A loop tyrosine, with a lysine and two arginines nearby, is the most distinctive residue of this site on a GCN5-related N-acetyltransferase from Deinococcus. The binder designed against it is a nanobody.

Target sequence: MKTKTAHLGDAQALYAVYRDSPDYFQMLGTEIPTAAEVELELGLALMDRRRHVELIEHGGQVVGVLDWKEAYPEPQDVTVNLLLLTPPQRGSGLGSRVMWDLESRLPTSTARLMASVLGENPAGARFWERLGYRFAVDARPVMTWYAKPLGTNGTSGPESGAPHGSAGERPVGVSPQALPLRVS

Starting nanobody: DVQLVESGGGLVQPGGSLRLSCAASGFFFFFPTVGWFRQAPGKEREFIGAILRFGSKPFYAVSVKGRFTISRDNSKNTLYLQMNSLRPEDTAVYYCAATDIPGALEPRFMDYWGQGTLVTVSS

A model of the two together, with the target as the first chain:
Amino acid sequence: MKTKTAHLGDAQALYAVYRDSPDYFQMLGTEIPTAAEVELELGLALMDRRRHVELIEHGGQVVGVLDWKEAYPEPQDVTVNLLLLTPPQRGSGLGSRVMWDLESRLPTSTARLMASVLGENPAGARFWERLGYRFAVDARPVMTWYAKPLGTNGTSGPESGAPHGSAGERPVGVSPQALPLRVS
Amino acid sequence: DVQLVESGGGLVQPGGSLRLSCAASGFFFFFPTVGWFRQAPGKEREFIGAILRFGSKPFYAVSVKGRFTISRDNSKNTLYLQMNSLRPEDTAVYYCAATDIPGALEPRFMDYWGQGTLVTVSS
């Protein structure tokens, strides 16, 4: 497994991840974006030096996306906007490995990771909780935010125990995307 | 780089209407999440409504649904807030805000804010 930074030339690969993930967009209550919309959104994301869109590669193929933003919402925070794997890759522990890799790359000044859980998504919540995230912000009905403080004298190291093997929770694409705020 | 400028605020009588504009500057002038917020004196900023992604329908806070309408003109890189049936409790400074994170609608997650435009609803 590795990640690579997406460039505009990668818009079709990113679109393929979205096209292959209809369950994620059904959960959002939206249509899958068109290839043109994906290209436009990727272009806008790449204009923000803090925003990172990475393609997840496994076995020489693009199987997912990791979309994260540094120094957001506060200067010492990192926020994961989306961790999405195509269905064949789910339940394999790949999502946990992607997150451990991201954590290993963060500057020692990073104090907190944040991730969103969209709507009613207990599987997404359990995934983040297994990685040490705790419920932090209630912004329902659209999403809830989970937060993981990072270590006192540096970043958390890679997983210090044996790998979990293939039985771990896999990420479901959890992101604050395209759902309305509460309108009661 | 990116600047948001609100205009169109003013004094209006209850039951009246007002249209606010938010002009964006910069090379990429269309954000995945753009919206309107307001802050009455002594209160926290309150979400009004937003457009969550390119081409999405806007959605609204309960307090303004049916009275306020958000629209955008992509050719002018401008977001509008049409406010109808205004009430004294709508008196506030109105802000537009934007982020390149789709669906991040809490004020703390917005990257760019305008300076605000005052709307006063009184007789």
């Amino acid at each position: 497994m590795k990640t690579k930074t997406a460039h505009l030339g990668d818009a079709q690969a990113l679109y393929a991840v979205y096209r292959d993930s209809p369950d994620y967009f059904q959960m959002l209550g939206t249509e899958i974006p068109t290839a043109a919309e994906v290209e436009l959104e990727l272009g806008l994301a790449l204009m923000d030096r803090r925003r990172h869109v990475e393609l997840i590669e496994h076995g020489g193929q693009v199987v997912g996306v990791l979309d994260w933003k540094e120094a957001y919402p506060e200067p010492q925070d990192v926020t994961v906007n989306l961790l999405l794997l195509t269905p064949p890759q789910r339940g394999s522990g790949l999502g946990s490995r992607v997150m451990w890799d991201l954590e290993s790359r963060l500057p020692t000044s990073t104090a907190r990771l944040m991730a969103s859980v969209l709507g009613e998504n207990p599987a997404g919540a359990r995934f983040w909780e297994r990685l040490g995230y705790r419920f932090a912000v209630d912004a329902r009905p659209v999403m809830t935010w989970y937060a993981k403080p990072l270590g006192t004298n540096g970043t958390s190291g890679p997983e210090s125990g044996a790998p979990h093997g293939s039985a771990g929770e896999r990420p479901v694409g959890v992101s604050p995307q395209a759902l309305p705020l509460r309108v009661s | 780089d990116v600047q948001l400028v609100e205009s169109g605020g003013g004094l209006v009588q209850p039951g009246g209407s007002l249209r606010l504009s938010c002009a964006a500057s910069g090379f990429f002038f269309f954000f995945p999440t753009v919206g309107w917020f307001r802050q009455a004196p002594g209160k926290e900023r309150e979400f009004i409504g937003a457009i969550l992604r390119f081409g999405s329908k806007p959605f609204y806070a309960v307090s303004v649904k049916g009275r306020f309408t958000i629209s955008r003109d992509n050719s002018k890189n401008t977001l509008y807030l049409q406010m109808n049936s205004l009430r004294p409790e709508d008196t506030a400074v109105y802000y537009c805000a934007a982020t390149d994170i789709p669906g991040a609608l809490e004020p703390r997650f917005m990257d760019y804010w305008g300076q605000g435009t005052l709307v006063t609803v009184s007789s």

All structures and outcomes here are computed, and none has been measured in an experiment. Numbering is sequential along each chain and follows no antibody scheme, and substitutions are always in the binder.

At the start, the binder's CDR3 loop rests I101 and F109 against that tyrosine, Y72, while its D100 and D111 form salt bridges among target R50, R51 and K69.

## Trial 1: Two tryptophans

What follows from I to W at position 101 and F to W at position 109? The variant scores below the starting design and is dropped. Binder I101 lies among target R51, K69, Y72 and N81, and binder F109 against target Y72, P73 and W145. Tryptophan may crowd either spot, but the variant cannot be placed reliably enough to tell.

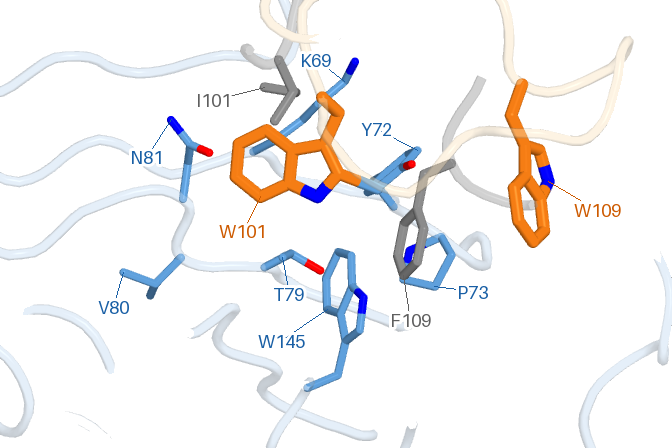
I to W at position 101 and F to W at position 109, with old side chains gray, new ones orange and target residues, including Y72 and W145, blue. Only one of the repeated predictions is pictured each time, with dashes for its possible hydrogen bonds; some don't hold up in repeat predictions, and the text doesn't count them.

## Trial 2: Positions 30 and 101

How do F to Y at position 30 and I to R at position 101 fare? They score below the start, with no dependable pose. Binder F30, in CDR1, only grazes target L44. An arginine at 101 could be repelled by target R51 and K69, though the two effects cannot be separated.

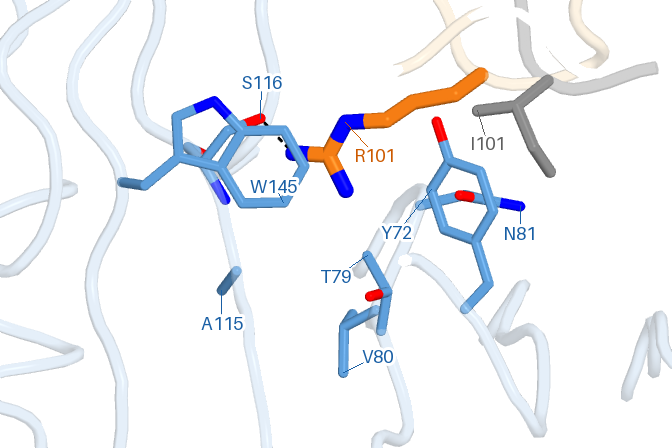
I to R at position 101, with target Y72, N81 and W145.

## Trial 3: An amide at 101

What about I to Q at position 101 alone? This also scores below the start, which stays in place. The new contacts are uncertain, but glutamine is neutral and of modest size, so the loss suggests that isoleucine's nonpolar surface matters beside target Y72.

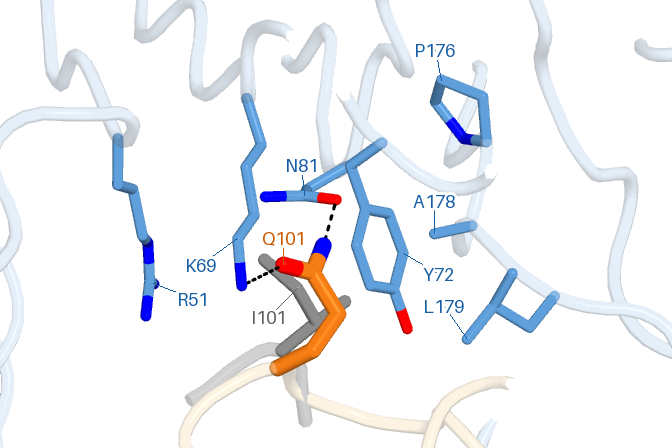
I to Q at position 101, among target R51, K69, Y72 and N81.

## Trial 4: Smaller polar residues

Where do R to S at position 108 and F to N at position 109 leave the design? Scoring below the start, so neither is kept. Binder R108 leans on target V137, and binder F109 on target Y72, P73 and W145. Shorter side chains may forfeit that packing, although no trustworthy pose confirms it.

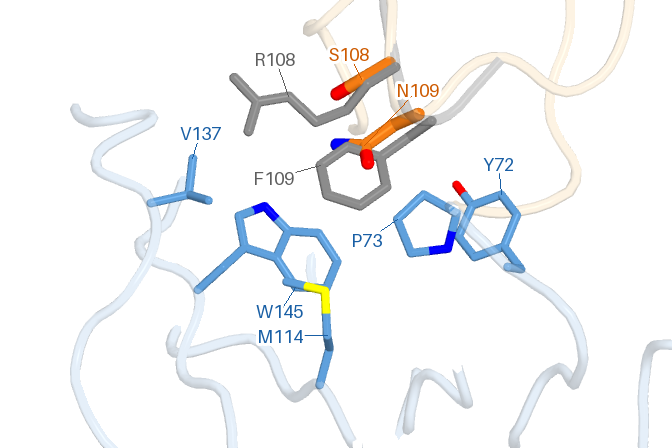
R to S at position 108 and F to N at position 109, laid onto the earlier pose beside target Y72, V137 and W145.

## Trial 5: The proline at 102

What does P to I at position 102 do? It scores far above the start and becomes the best design so far. The proline only brushes target R51, P176 and Q177, whereas the isoleucine makes a backbone hydrogen bond to target N81. Proline lacks a backbone NH and restricts the loop's shape, so removing it plausibly allows this bond. The binder also shifts, its F54 gaining target E41 and its F59 leaving target P180.

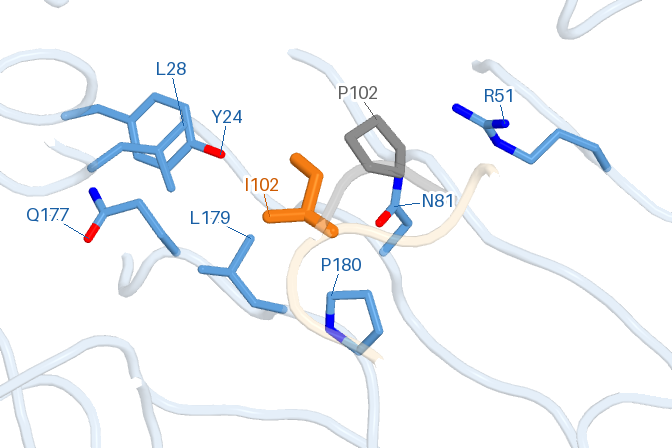
P to I at position 102, with target Y24, L28, R51 and N81.

## Trial 6: Two arginines

Do R to Y at position 53 and R to K at position 108 make a difference? The pair scores about level with the best design so far and is not adopted. In CDR2, the tyrosine exchanges a salt bridge with target E41 for a hydrogen bond and packs against target F25, L28, T30 and E41. The lysine loses the salt bridge from binder R108 to target E74. Gain and loss may cancel.

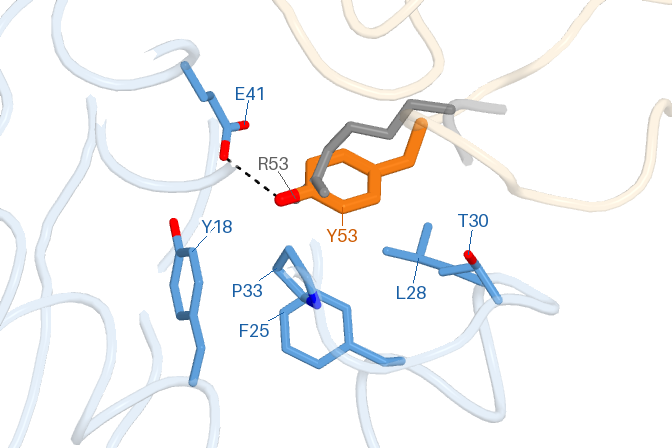
R to Y at position 53, near target F25, L28, T30 and E41.

## Trial 7: One methyl group

How does G to A at position 55 turn out? It scores below the best design so far, so glycine stays. A faint contact with target G29 disappears and the pose moves. That contact explains little; perhaps the loop needs glycine's backbone freedom.

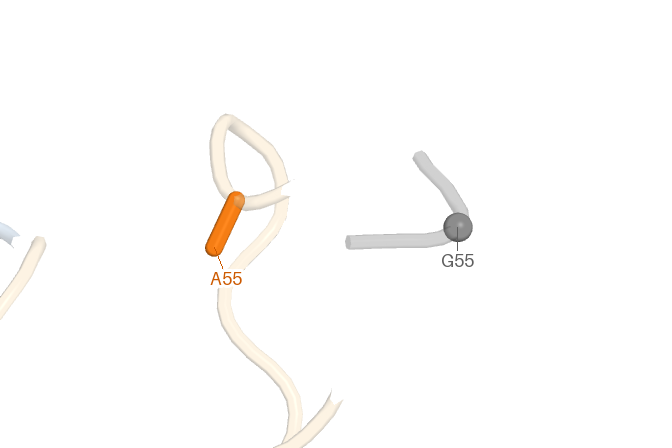
G to A at position 55, with the old binder laid onto the new pose and no target residue near enough to draw.

## Trial 8: Positions 103 and 109

What comes of G to I at position 103 with F to E at position 109? The result scores far below the best design so far and has no credible pose. Binder G103 skims target M143 and W145, where isoleucine might not fit, while glutamate removes the ring lying against target Y72 and P73. Either could be responsible, and both are discarded.

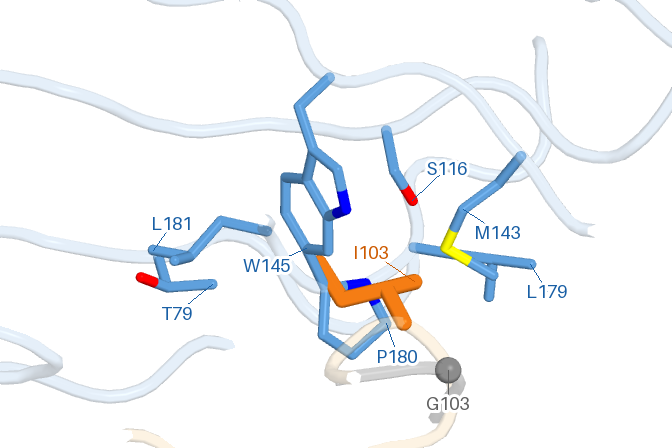
G to I at position 103, laid onto the earlier pose near target T79, M143 and W145.

## Trial 9: Relocating a ring

And E to Y at position 106 with F to S at position 109? These score roughly even with the best design so far, which is retained. The tyrosine settles against target V137 and W145, where glutamate made little contact. Serine gives up packing with target Y72 and P73 but preserves the backbone hydrogen bond to Y72. As the pose adjusts, binder L52 meets target V142, so new packing may offset what is lost.

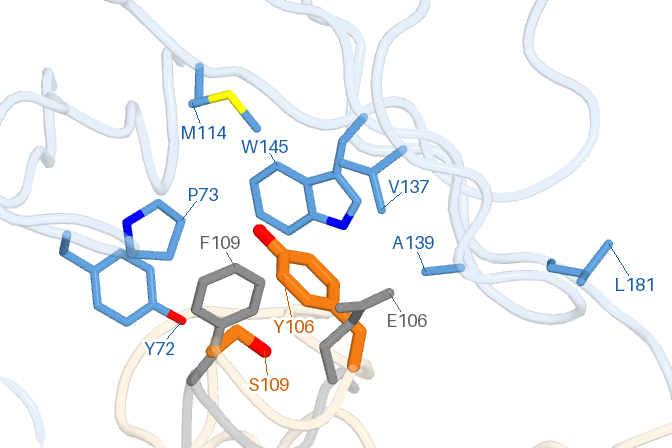
E to Y at position 106 and F to S at position 109, with target Y72, P73, V137 and W145.

## Trial 10: Positions 56 and 105

What happens with S to F at position 56 and L to K at position 105? The variant scores far below the best design so far and is set aside. Binder S56 lightly touches target L28, G29 and T30, and binder L105 sits against target V142. A charge would suit that valine poorly, and a ring at 56 might clash, but the new pose is too uncertain to decide.

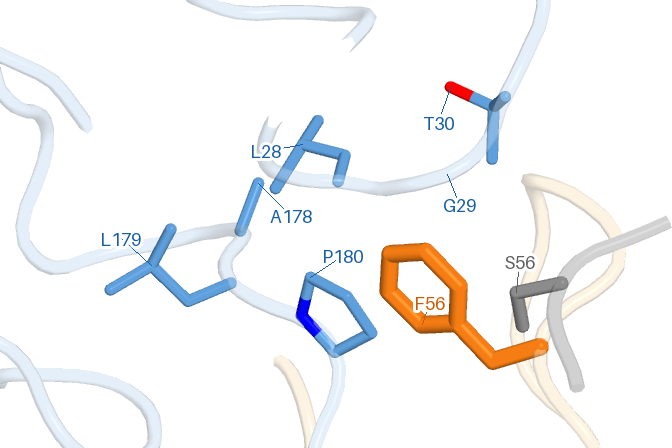
S to F at position 56, beside target L28, G29 and T30.

## Trial 11: Glycine and leucine

How do S to G at position 56 and I to L at position 101 compare? They score below the best design so far and are not kept. Position 56 remains peripheral. In a shifted pose, leucine holds target Y72 and N81 but loses K69, hinting that branching matters, though a looser CDR2 could contribute.

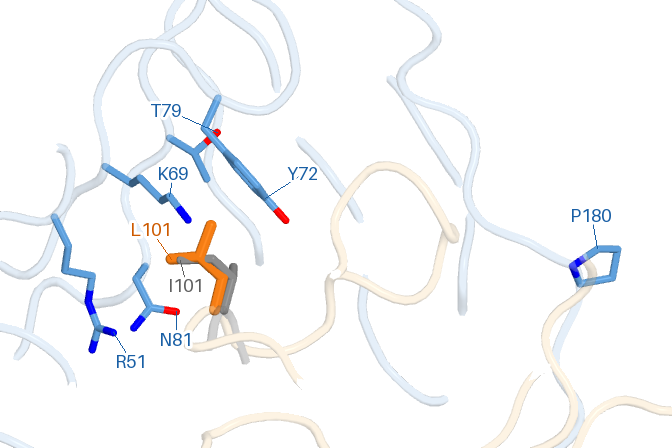
I to L at position 101, with target K69, Y72 and N81.

## Trial 12: Aspartate and valine

What is the effect of I to D at position 101 and L to V at position 105? Together they score far below the best design so far, which stands. Aspartate might seem a partner for target K69, but it removes nonpolar surface beside target Y72. Valine shortens the side chain facing target V142. Without a reliable pose, the cause remains open.

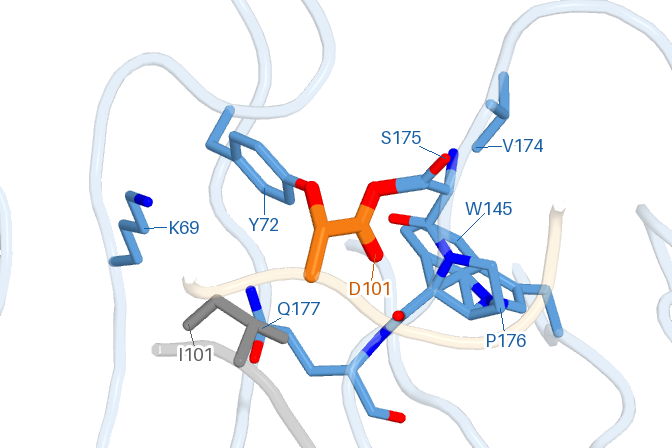
I to D at position 101, near target K69, Y72 and W145.

## Trial 13: The end of CDR3

Where do F to Q at position 109 and D to E at position 111 land? They score above the best design so far, and both carry forward. Glutamine sheds the ring's packing but keeps the backbone hydrogen bond to target Y72. With the pose shifted, glutamate retains the salt bridge to target K69, adds one to R50 and lies against Y72. Its extra reach may outweigh the nearby like charge of target D48, though neither substitution is tested alone.

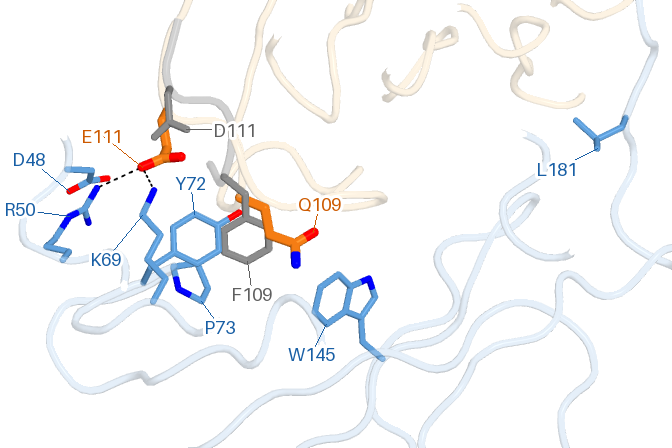
F to Q at position 109 and D to E at position 111, with target D48, R50, K69 and Y72.

## Trial 14: Within CDR2

What do L to I at position 52 and F to R at position 54 bring? The design scores above the best so far and replaces it. Isoleucine meets target V142 as leucine did. The phenylalanine lay against target P33, E37 and E41, while arginine forms a salt bridge with E37. A positive charge seems better matched to this acidic patch, although position 52 may share the credit.

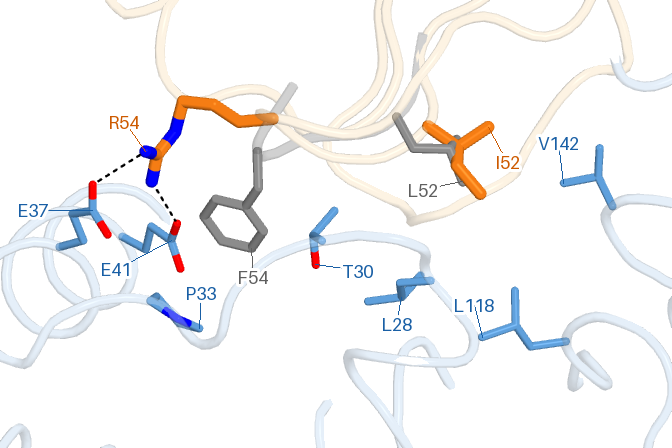
L to I at position 52 and F to R at position 54, with target E37, E41 and V142.

## Trial 15: Two valines

How does the design respond to I to V at position 102 and L to V at position 105? It scores above the best design so far, and both valines stay. The backbone bond from 102 to target N81 survives, as does the contact of 105 with target V142. Binder F47, in the framework, now reaches target V142, binder F59 reaches target P141, and binder A104 reaches target W145, while binder R54 loses its packing against target E37. Smaller side chains may let the surrounding surfaces close in.

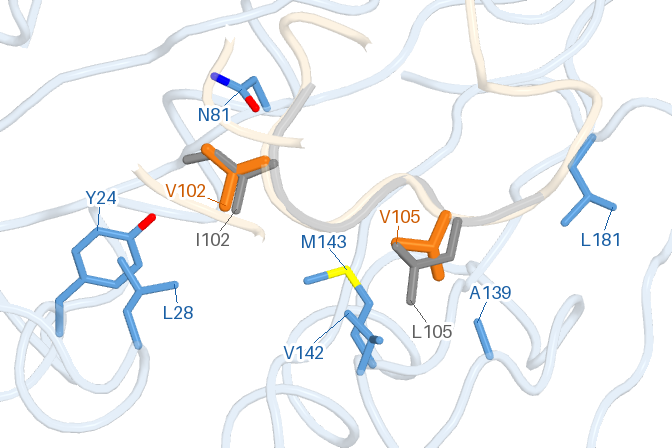
I to V at position 102 and L to V at position 105, with target N81, V142 and M143.

## Trial 16: Positions 56 and 101

What results from S to D at position 56 with I to L at position 101? This pair scores below the best design so far and is dropped. Leucine keeps target K69, Y72 and N81, and aspartate just grazes target G29. The main losses lie elsewhere: binder I52 leaves target L28, binder Q109 leaves target P73, and binder R54 loses a backbone hydrogen bond to target T30. Either substitution might disturb the wider fit.

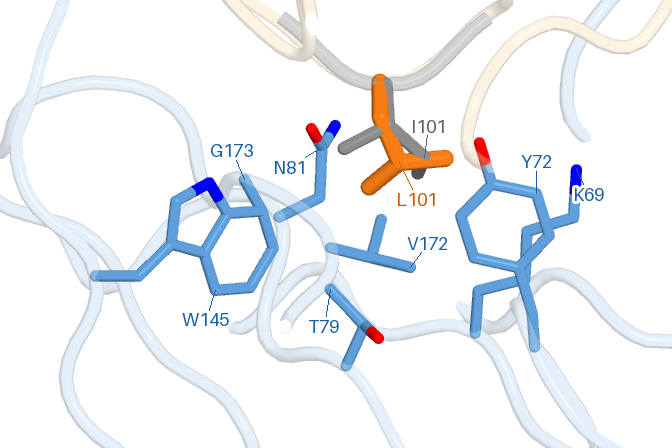
I to L at position 101, beside target K69, Y72, N81 and W145.

## Trial 17: Positions 29 and 109

How do F to L at position 29 and Q to F at position 109 play out? They score below the best design so far, so neither stays. Position 29 has no lasting target contact either way. The restored ring adds packing against target Y72, yet binder F47 loses target V142. These contacts do not settle which substitution is costly.

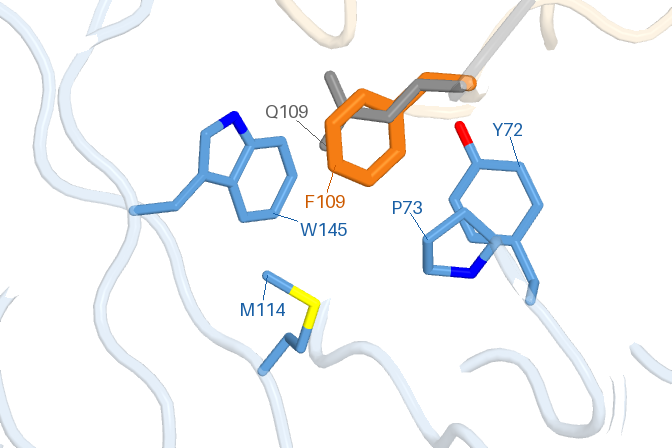
Q to F at position 109, with target Y72, P73 and W145.

## What the predictions favor

The best design overall comes from trial 15 and scores far above the start, with a confidently predicted interface. Its new residues are I52, R54, V102, V105, Q109 and E111.

Final nanobody: DVQLVESGGGLVQPGGSLRLSCAASGFFFFFPTVGWFRQAPGKEREFIGAIIRRGSKPFYAVSVKGRFTISRDNSKNTLYLQMNSLRPEDTAVYYCAATDIVGAVEPRQMEYWGQGTLVTVSS

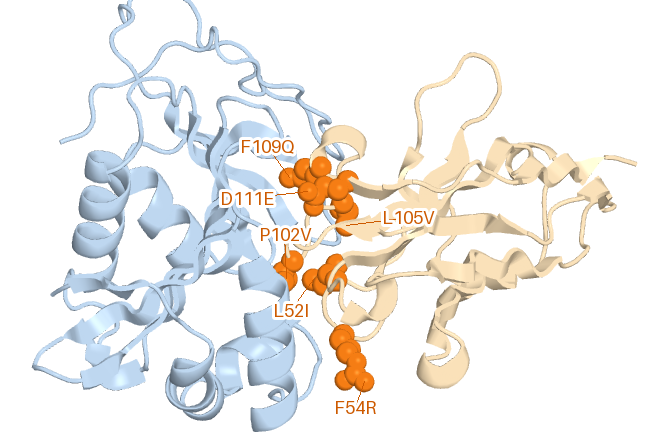
The final complex, with the target pale blue, the binder pale orange and side chains that differ from the start as orange spheres.

The predictions favor a CDR3 built around target Y72: isoleucine at 101, a residue such as valine at 102 whose backbone can bond to target N81, and acids at 100 and 111 facing target R50, R51 and K69. Position 109 keeps its backbone bond to target Y72 without needing a ring.

Around this core, they favor nonpolar binder residues at 47, 52, 59 and 105 enclosing target V142, and arginines at 53, 54 and 108 pairing with target E41, E37 and E74 respectively. Binder F27 and F30 cover the helix around target L44.

They argue against proline at 102, alanine at 55 and replacing I101, since every variant that does so scores lower. Bulk at 56 or 103 and charge at 105 or 109 also look risky, though that evidence comes only from paired substitutions.